# Swapping side chains on a minibinder for a CheW-like domain containing protein

The target is a CheW-like domain containing protein from unclassified Picosynechococcus: MPIVTTEVDYFRAQLYPPREHQPLAKTKLLVPLQDIAEVVTIQRQDICPIPGVAPGILGVANQRGQLIWIMDLCEIRGDEAASKRLNPQEKLTIMLLQQAQGQVGCVVAQLQGIVSLDLQQGQKIEAQWQTFYPFCDRQLSEGEDWAFLLDIMQLFEYLQMG

The starting minibinder is: SRRRLKELLEFLFGVPEEELDETVDFWVRHFKRQMPGKTDEEIIEMLADFYEDNAHLLFRRRRR

In silico complex, binder last:
């Protein structure tokens, strides 16, 4: 007898890889679709840097008259993300993440479609990966690679801790 | 206005007093290109409102 389960739609995205960590280049992020307000394209040069902000914050961009914080999750590891090395005219794909009273844009290298997963799928994120993805609490095997499930509450807590 | 934005930059981001005017001028030039119909004062007010409204996402200040 099947137990009725709740499936959640996720947007699968690939982050910009760190220059020197080849296995991490295959790592994917799964973002609950309900946490994404929209996907936009912003030129790298249109993100205005802000001094004194936490690691991972690229700056502020204007999207149709609204200012939005932009971040690159790869920079959190202390390695410079490839998105900072792109030409100023290079267009970045930004997932606008929405939680309660806050919004932040997350830079991704590639969008890879939508998947539906049972909320119970995956396992607790292993300590070796949590250093790289402190905003994820689960990991899921995808063939020979891992996908990490973003927890938007943990992301916003991380951004607020500095 | 410009004074309010400078106070926010110093309080929220720890921008040194001697760098405040240069920082504001850089930001105004940046956003004015994207919003040519706005005056410098309108851009300054928009930035001040944004930082005031969104300080909870900025992490607390790190010293220099």
């Amino acid at each position: 007898m099947p137990i009725v389960t709740t499936e959640v739609d996720y947007f699968r995205a690939q982050l910009y890889p760190p220059r020197e960590h080849q296995p991490l280049a295959k790592t994917k992020l799964l973002v609950p679709l309900q946490d994404i307000a929209e996907v936009v394209t912003i030129q790298r040069q249109d993100i205005c840097p802000i001094p004194g902000v936490a690691p991972g914050i690229l700056g502020v961009a204007n999207q149709r008259g609204q200012l939005i914080w932009i971040m690159d999750l790869c920079e959190i590891r202390g390695d410079e993300a490839a998105s900072k090395r792109l030409n100023p005219q290079e267009k970045l794909t930004i997932m606008l993440l929405q939680q309660a009273q806050g919004q932040v844009g997350c830079v991704v290298a590639q969008l890879q479609g939508i998947v539906s997963l049972d909320l119970q799928q995956g396992q607790k994120i292993e300590a070796q990966w949590q250093t790289f993805y402190p905003f994820c609490d689960r990991q899921l095997s995808e063939g020979e690679d891992w996908a990490f499930l973003l927890d938007i509450m943990q992301l916003f807590e991380y951004l607020q801790m500095g | 206005s410009r004074r309010r934005l400078k106070e926010l930059l110093e309080f929220l981001f720890g921008v040194p007093e001697e760098e405040l005017d240069e920082t504001v001028d850089f930001w105004v030039r940046h956003f004015k290109r994207q919003m040519p119909g706005k005056t410098d004062e309108e851009i300054i007010e928009m930035l001040a409102d944004f930082y005031e409204d969104n300080a909870h996402l900025l992490f607390r200040r790190r010293r220099r």

All structures and binding changes here are computed predictions, not laboratory observations.

## Trial 1

The swap is phenylalanine 59 to glutamate in the binder's third helix, where the ring grazes the target's Leu159. As modeled, it appears to impair binding, so the starting sequence remains the working design. Glu59 finds no lasting contact, and although binder Tyr51 gains the target's Ile50, a charge may be a poor substitute for the light hydrophobic touch.

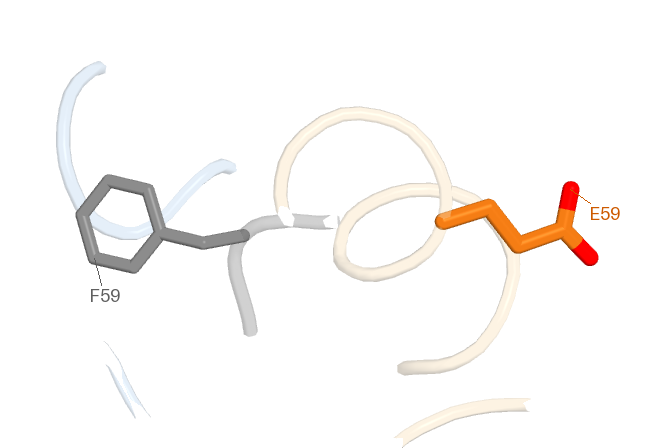
Phenylalanine 59 to glutamate, with the old binder laid onto the new pose: old side chains are gray, new ones orange and target residues blue, though none is near enough to draw here. The close-ups each come from a single predicted structure, whose polar contacts are dashed; the discussion ignores those that don't recur across predictions.

## Trial 2

Three swaps in helix 3 are evaluated: phenylalanine 50 to methionine, tyrosine 51 to lysine and arginine 61 to leucine. Phe50 rests on the target's Val60, Leu67, Ile68 and Trp69, Tyr51 shares that tryptophan, and Arg61 brushes the target's Gly52 and Val53. The result is predicted to be a far looser binder. No reliable bound structure emerges, plausibly because two aromatic rings leave a hydrophobic patch and a charge arrives.

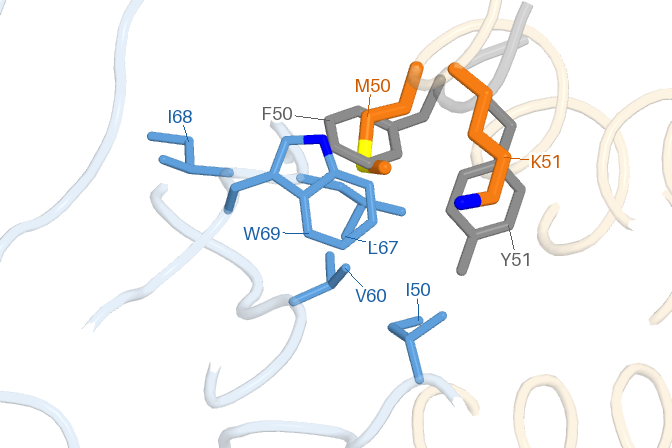
Phenylalanine 50 to methionine and tyrosine 51 to lysine, with target Ile50, Val60, Leu67, Ile68 and Trp69.

## Trial 3

This trial changes phenylalanine 26 to tryptophan, tyrosine 51 to valine and leucine 57 to phenylalanine. On the target, the first touches Cys48 and Pro49, the second Trp69 and the third Phe156. The computed verdict: destabilizing for binding. Binder Phe57 adds the target's Gln101 and Gly102, and binder Asn54 settles against Trp69. However, Trp26 loses the target's Cys48 and Val51 has no steady partner, which may outweigh those gains.

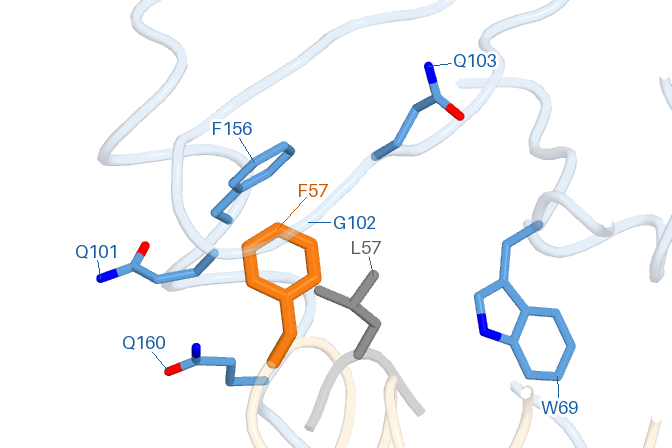
Leucine 57 to phenylalanine, with target Trp69, Gln101, Gly102 and Phe156.

## Trial 4

Each helix takes a swap: phenylalanine 13 to arginine, phenylalanine 26 to alanine and leucine 47 to valine. Phe13 lies against the target's Ile50, Val53 and Trp69, Phe26 against its Cys48 and Pro49, and Leu47 against its Leu67. Predicted binding worsens sharply. The binder cannot be placed with confidence, probably because so much hydrophobic surface goes at once.

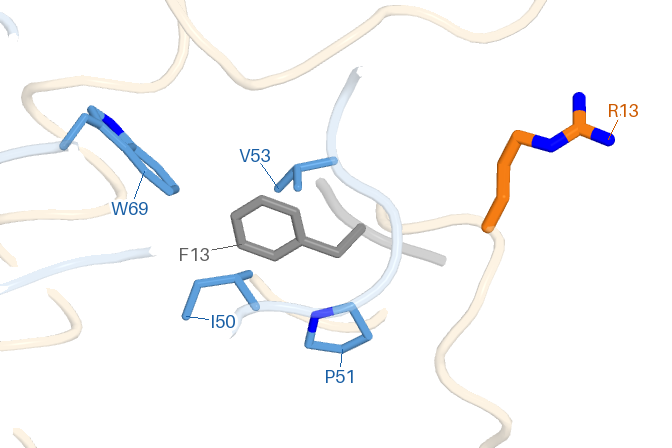
Phenylalanine 13 to arginine, laid onto the earlier pose, with target Ile50, Pro51, Val53 and Trp69.

## Trial 5

The swaps are threonine 39 to serine, in a loop without steady target contact, and arginine 60 to alanine, where the arginine skims the target's Gln160. This variant is expected to bind less avidly than the working design. Ala60 still skims Gln160 and Ser39 stays free, so the contacts do not explain the loss.

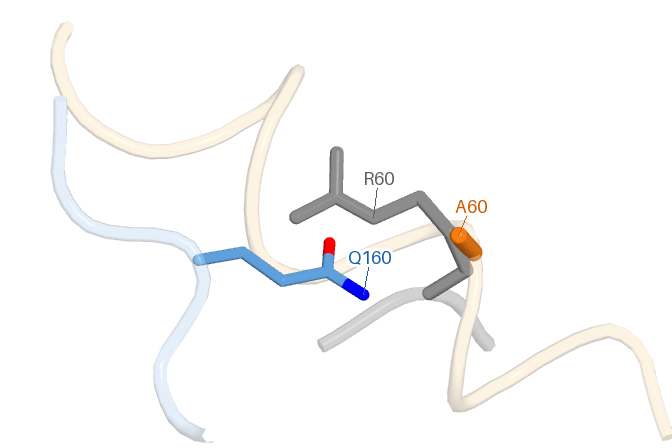
Arginine 60 to alanine, with target Gln160.

## Trial 6

Next come glutamine 34 to tyrosine, in helix 2, and methionine 35 to leucine, in the following loop. The old residues lean on the target's Asp46 and Asn62, respectively. In the model, the pair seems strongly unfavorable to binding. No dependable complex results; perhaps these polar target residues accommodate flexible, slender side chains better than a ring or a branch.

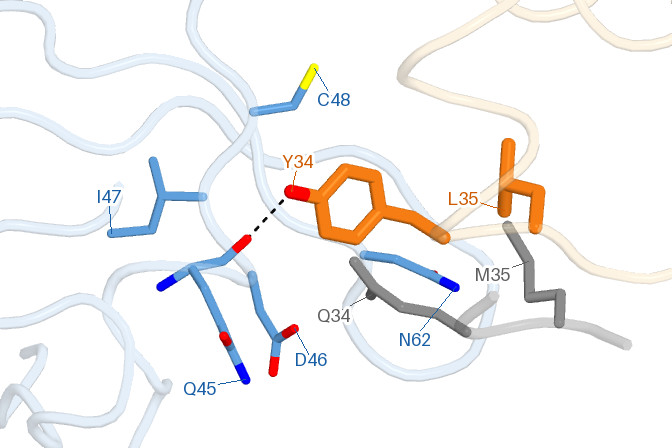
Glutamine 34 to tyrosine and methionine 35 to leucine, with target Asp46, Cys48 and Asn62.

## Trial 7

Modeled here are glutamine 34 to glycine and phenylalanine 59 to leucine. Gln34 sits against the target's Asp46, while Phe59 just reaches its Leu159. The swaps appear to impair predicted binding severely, leaving the binder's placement uncertain. Glycine removes a contacting side chain and may loosen helix 2, though its effect is not isolated.

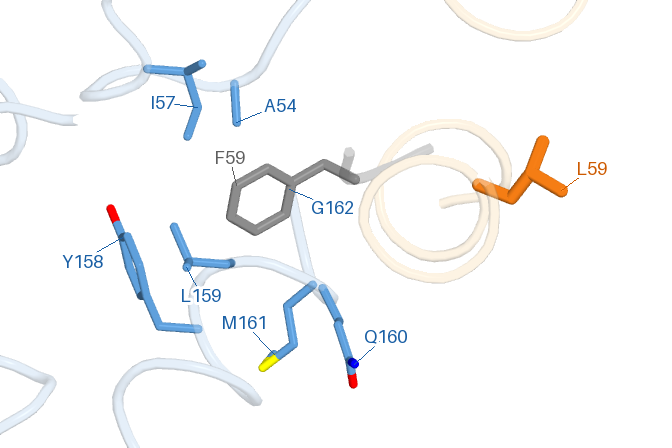
Phenylalanine 59 to leucine, laid onto the earlier pose, with target Ala54, Ile57 and Tyr158 through Gly162.

## Trial 8

Under evaluation are threonine 23 to glutamine, tyrosine 51 to phenylalanine and asparagine 54 to tyrosine. Thr23, in helix 2, has no steady partner; Tyr51 presses on the target's Trp69, which Asn54 only grazes. The result is predicted to be a tighter binder and becomes the working design.

The binder shifts on the target. Gln23 meets the target's Pro51, Phe51 spans its Ile50 and Trp69, and Tyr54 lies against its Trp69 and Leu159, hydrogen bonding to that leucine's backbone. Binder Val15 also reaches Pro51, and binder Leu58 trades Trp69 for Gln160. Fuller aromatic cover around the tryptophan is a plausible reason, but no single swap can take the credit.

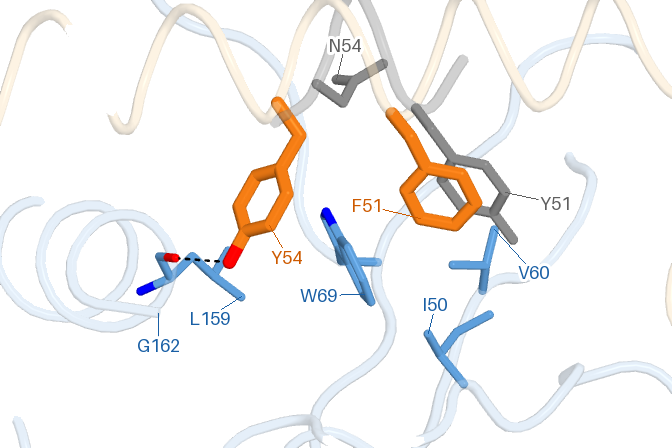
Tyrosine 51 to phenylalanine and asparagine 54 to tyrosine, with target Ile50, Val60, Trp69 and Leu159.

## Trial 9

The change is leucine 47 to valine alone, where helix 3 meets the target's Leu67. The predicted verdict is destabilizing for binding. Val47 scarcely reaches Leu67, suggesting that hydrophobic character is not enough without length.

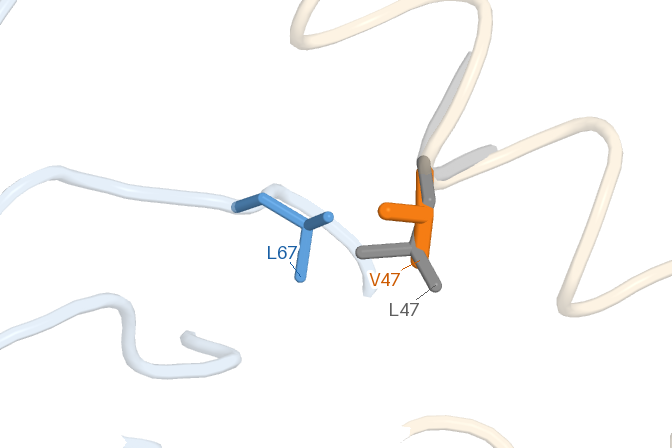
Leucine 47 to valine, with target Leu67.

## Trial 10

The swap is tryptophan 27 to leucine in helix 2. Trp27 contacts the target's Cys48 and Ile50 and hydrogen bonds to the backbone of its Pro49. Computed binding improves, and the swap joins the working design. Leu27 only brushes Cys48 and Ile50, the hydrogen bond is gone, and binder Val15 eases off the target's Pro51. These contacts do not explain the gain; a smaller residue may let its neighbors seat better.

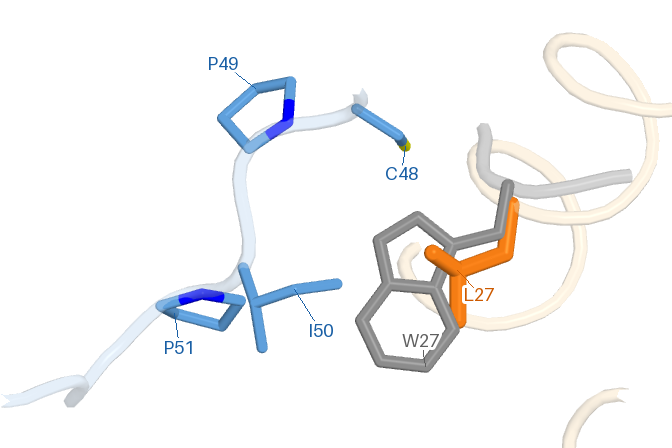
Tryptophan 27 to leucine, with target Cys48, Pro49, Ile50 and Pro51.

## Trial 11

This trial pairs phenylalanine 31 to tyrosine with methionine 35 to leucine. Phe31, in helix 2, nestles among the target's Cys48, Val60, Ala61, Asn62 and Leu67, and Met35 shares that asparagine. The variant is predicted to bind less avidly. Tyr31 hydrogen bonds to the target's Val60 backbone but loses packing on Val60 and Ala61, and Leu35 hardly reaches its Asn62. A new contact between binder Arg61 and target Glu157 apparently cannot compensate.

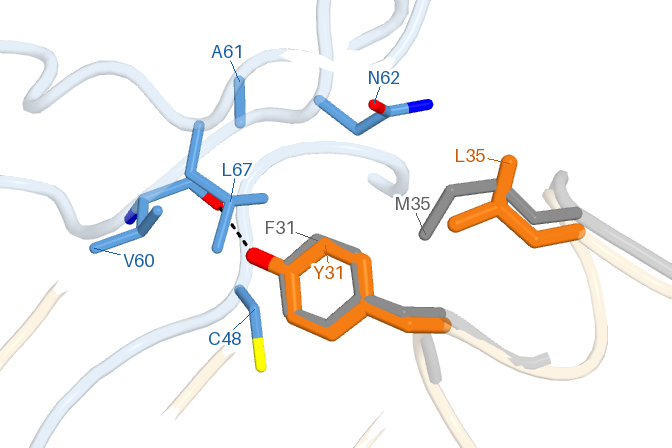
Phenylalanine 31 to tyrosine and methionine 35 to leucine, with target Cys48, Val60, Ala61, Asn62 and Leu67.

## Trial 12

Arginine 60 to alanine returns alone, with Arg60 now lacking any steady target contact. It seems inconsequential for predicted binding and is not kept. Ala60 is equally unengaged, although binder Tyr54 registers packing on the target's Leu159, a contact that varies between models. The arginine looks dispensable here.

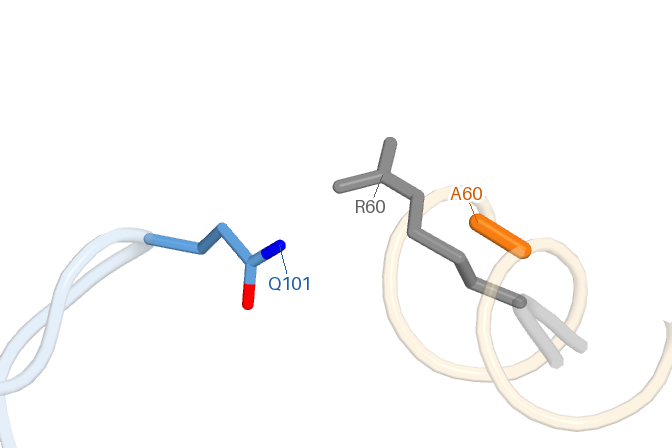
Arginine 60 to alanine, with target Gln101.

## Trial 13

The model now takes valine 15 to alanine, phenylalanine 50 to leucine and leucine 58 to methionine. Val15, in a loop, skims the target's Pro51; Phe50 covers its Val60, Leu67, Ile68 and Trp69; Leu58 meets its Gln160. Predicted binding appears greatly impaired. Met58 adds the target's Leu159, but Leu50 loses its Ile68 and Ala15 disengages. Binder Gln23 and Phe26 also release the target's Pro51 and Pro49, hinting that smaller side chains unsettle the wider interface.

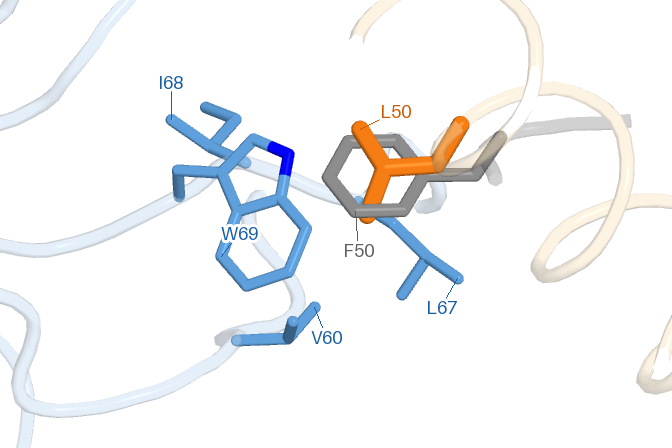
Phenylalanine 50 to leucine, with target Val60, Leu67, Ile68 and Trp69.

## Trial 14

Phenylalanine 31 to tyrosine is evaluated alone, in the site formed by the target's Cys48, Val60, Ala61, Asn62 and Leu67. The result is a looser binder by prediction. Tyr31 again exchanges packing on Val60 and Ala61 for a backbone hydrogen bond. Burying a hydroxyl costs it its bonds to water, and the new bond probably fails to repay both that and the lost fit.

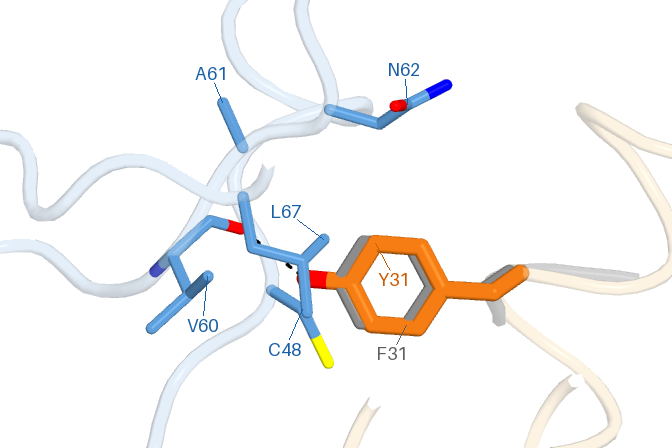
Phenylalanine 31 to tyrosine, with target Cys48, Val60, Ala61, Asn62 and Leu67.

## Trial 15

The changes are phenylalanine 13 to histidine, glutamine 23 to arginine and phenylalanine 31 to tryptophan. Phe13 touches the target's Ile50, Gly52, Val53 and Trp69, Gln23 its Pro51, and Phe31 the site just described. The computed verdict: strongly destabilizing for binding.

His13 keeps the target's Ile50 and gains packing and a backbone hydrogen bond at its Pro51, but loses the rest; Arg23 only grazes that proline. Trp31 retains its partners, yet binder Phe26 and Leu47 lose theirs. The larger ring may prop the surfaces apart, while histidine may be too polar for its site.

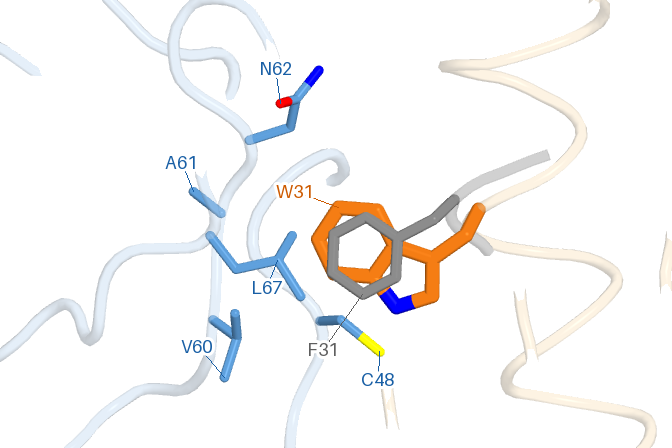
Phenylalanine 31 to tryptophan, with target Cys48, Val60, Ala61, Asn62 and Leu67.

## Trial 16

The swaps are valine 15 to glutamate, phenylalanine 51 to leucine and arginine 62 to threonine. Val15 brushes the target's Pro51, Phe51 bridges its Ile50 and Trp69, and Arg62 has no lasting contact. Modeled binding worsens. Glu15 sits more firmly on the proline and Thr62 stays free, but Leu51 gives up the target's Ile50, a possible source of the loss.

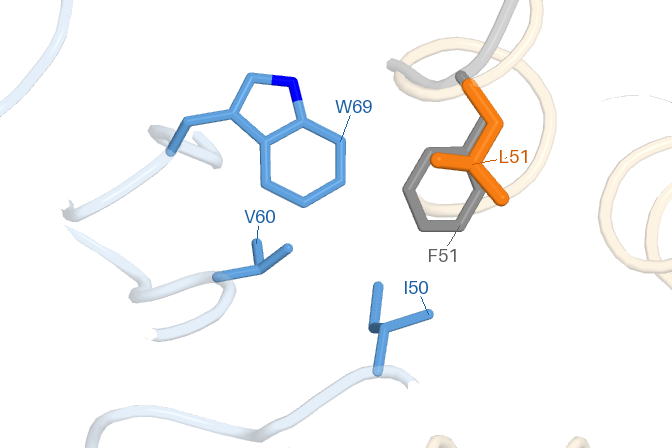
Phenylalanine 51 to leucine, with target Ile50, Val60 and Trp69.

## Trial 17

Arginine 3 to glutamate reverses a charge in helix 1, at a position without steady target contact. The variant is expected to bind about as well as the working design and is not kept. Glu3 also finds no partner, which probably explains the indifference.

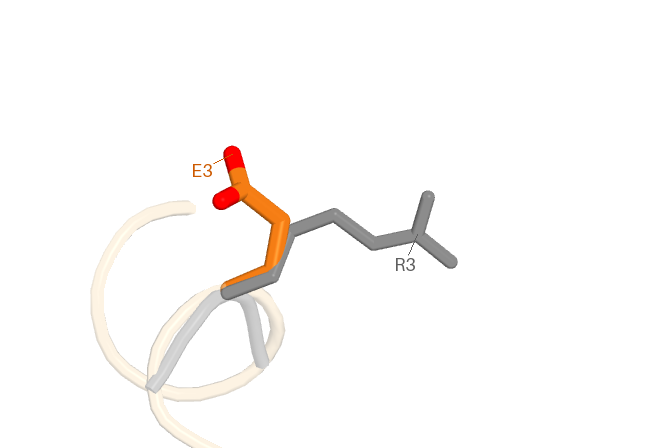
Arginine 3 to glutamate, with no target residue near enough to draw.

## Trial 18

Leucine 58 to valine accompanies phenylalanine 59 to glutamate. Leu58 rests on the target's Gln160, while Phe59 now has no steady partner. The pair seems favorable to predicted binding and enters the working design. Val58 keeps Gln160, Glu59 stays free, and binder Tyr54 and Leu57 gain packing on the target's Leu159 and Gln160, respectively. The end of helix 3 may seat better. The same glutamate hurt the prediction in trial 1, so either the valine or the altered background may make the difference.

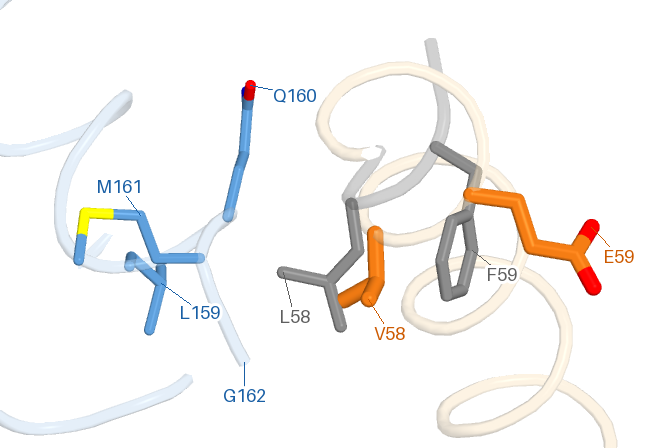
Leucine 58 to valine and phenylalanine 59 to glutamate, with target Leu159, Gln160, Met161 and Gly162.

## What the target wants from a binder

The best design comes from trial 18 and is predicted to bind far better than the start, with a confidently modeled interface. Its new residues are Gln23, Leu27, Phe51, Tyr54, Val58 and Glu59.

Its sequence is: SRRRLKELLEFLFGVPEEELDEQVDFLVRHFKRQMPGKTDEEIIEMLADFFEDYAHLVERRRRR

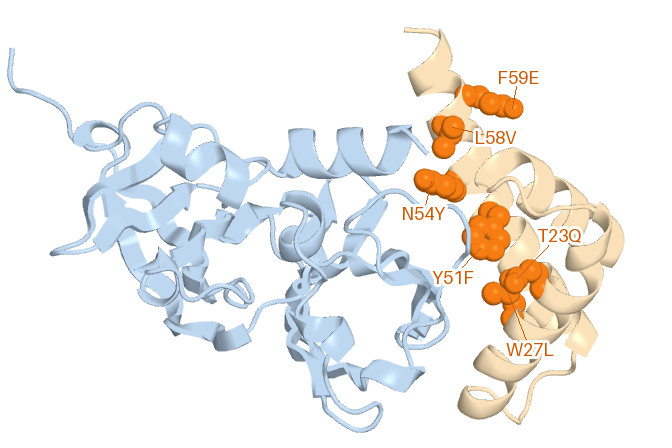
The final complex, with the target pale blue, the binder pale orange and side chains that differ from the start as orange spheres.

The predictions favor an aromatic core. Binder Phe13, Phe50, Phe51 and Tyr54 surround the target's Trp69 and nearby hydrophobic residues, with Tyr54 also bonding to the target's Leu159 backbone. Single swaps support phenylalanine over tyrosine at binder position 31, leucine over valine at 47, and leucine over tryptophan at 27.

Around this core, binder Gln23 and Phe26 cover the target's Pro51, Pro49 and Cys48. Binder His30 hydrogen bonds to the target's Asp46 backbone, flexible Gln34 and Met35 meet its Asp46 and Asn62, and aliphatic Leu57 and Val58 rest on its Gln160. Binder positions 3 and 60 tolerate the swaps tried alone there.

The predictions disfavor enlarging binder Phe31 and shortening Leu47. They also disfavor replacing the core rings with smaller or charged side chains, and altering Phe26, Gln34 or Met35, though that evidence comes from combined swaps. In these models, an added hydrogen bond does not appear to make up for lost hydrophobic fit.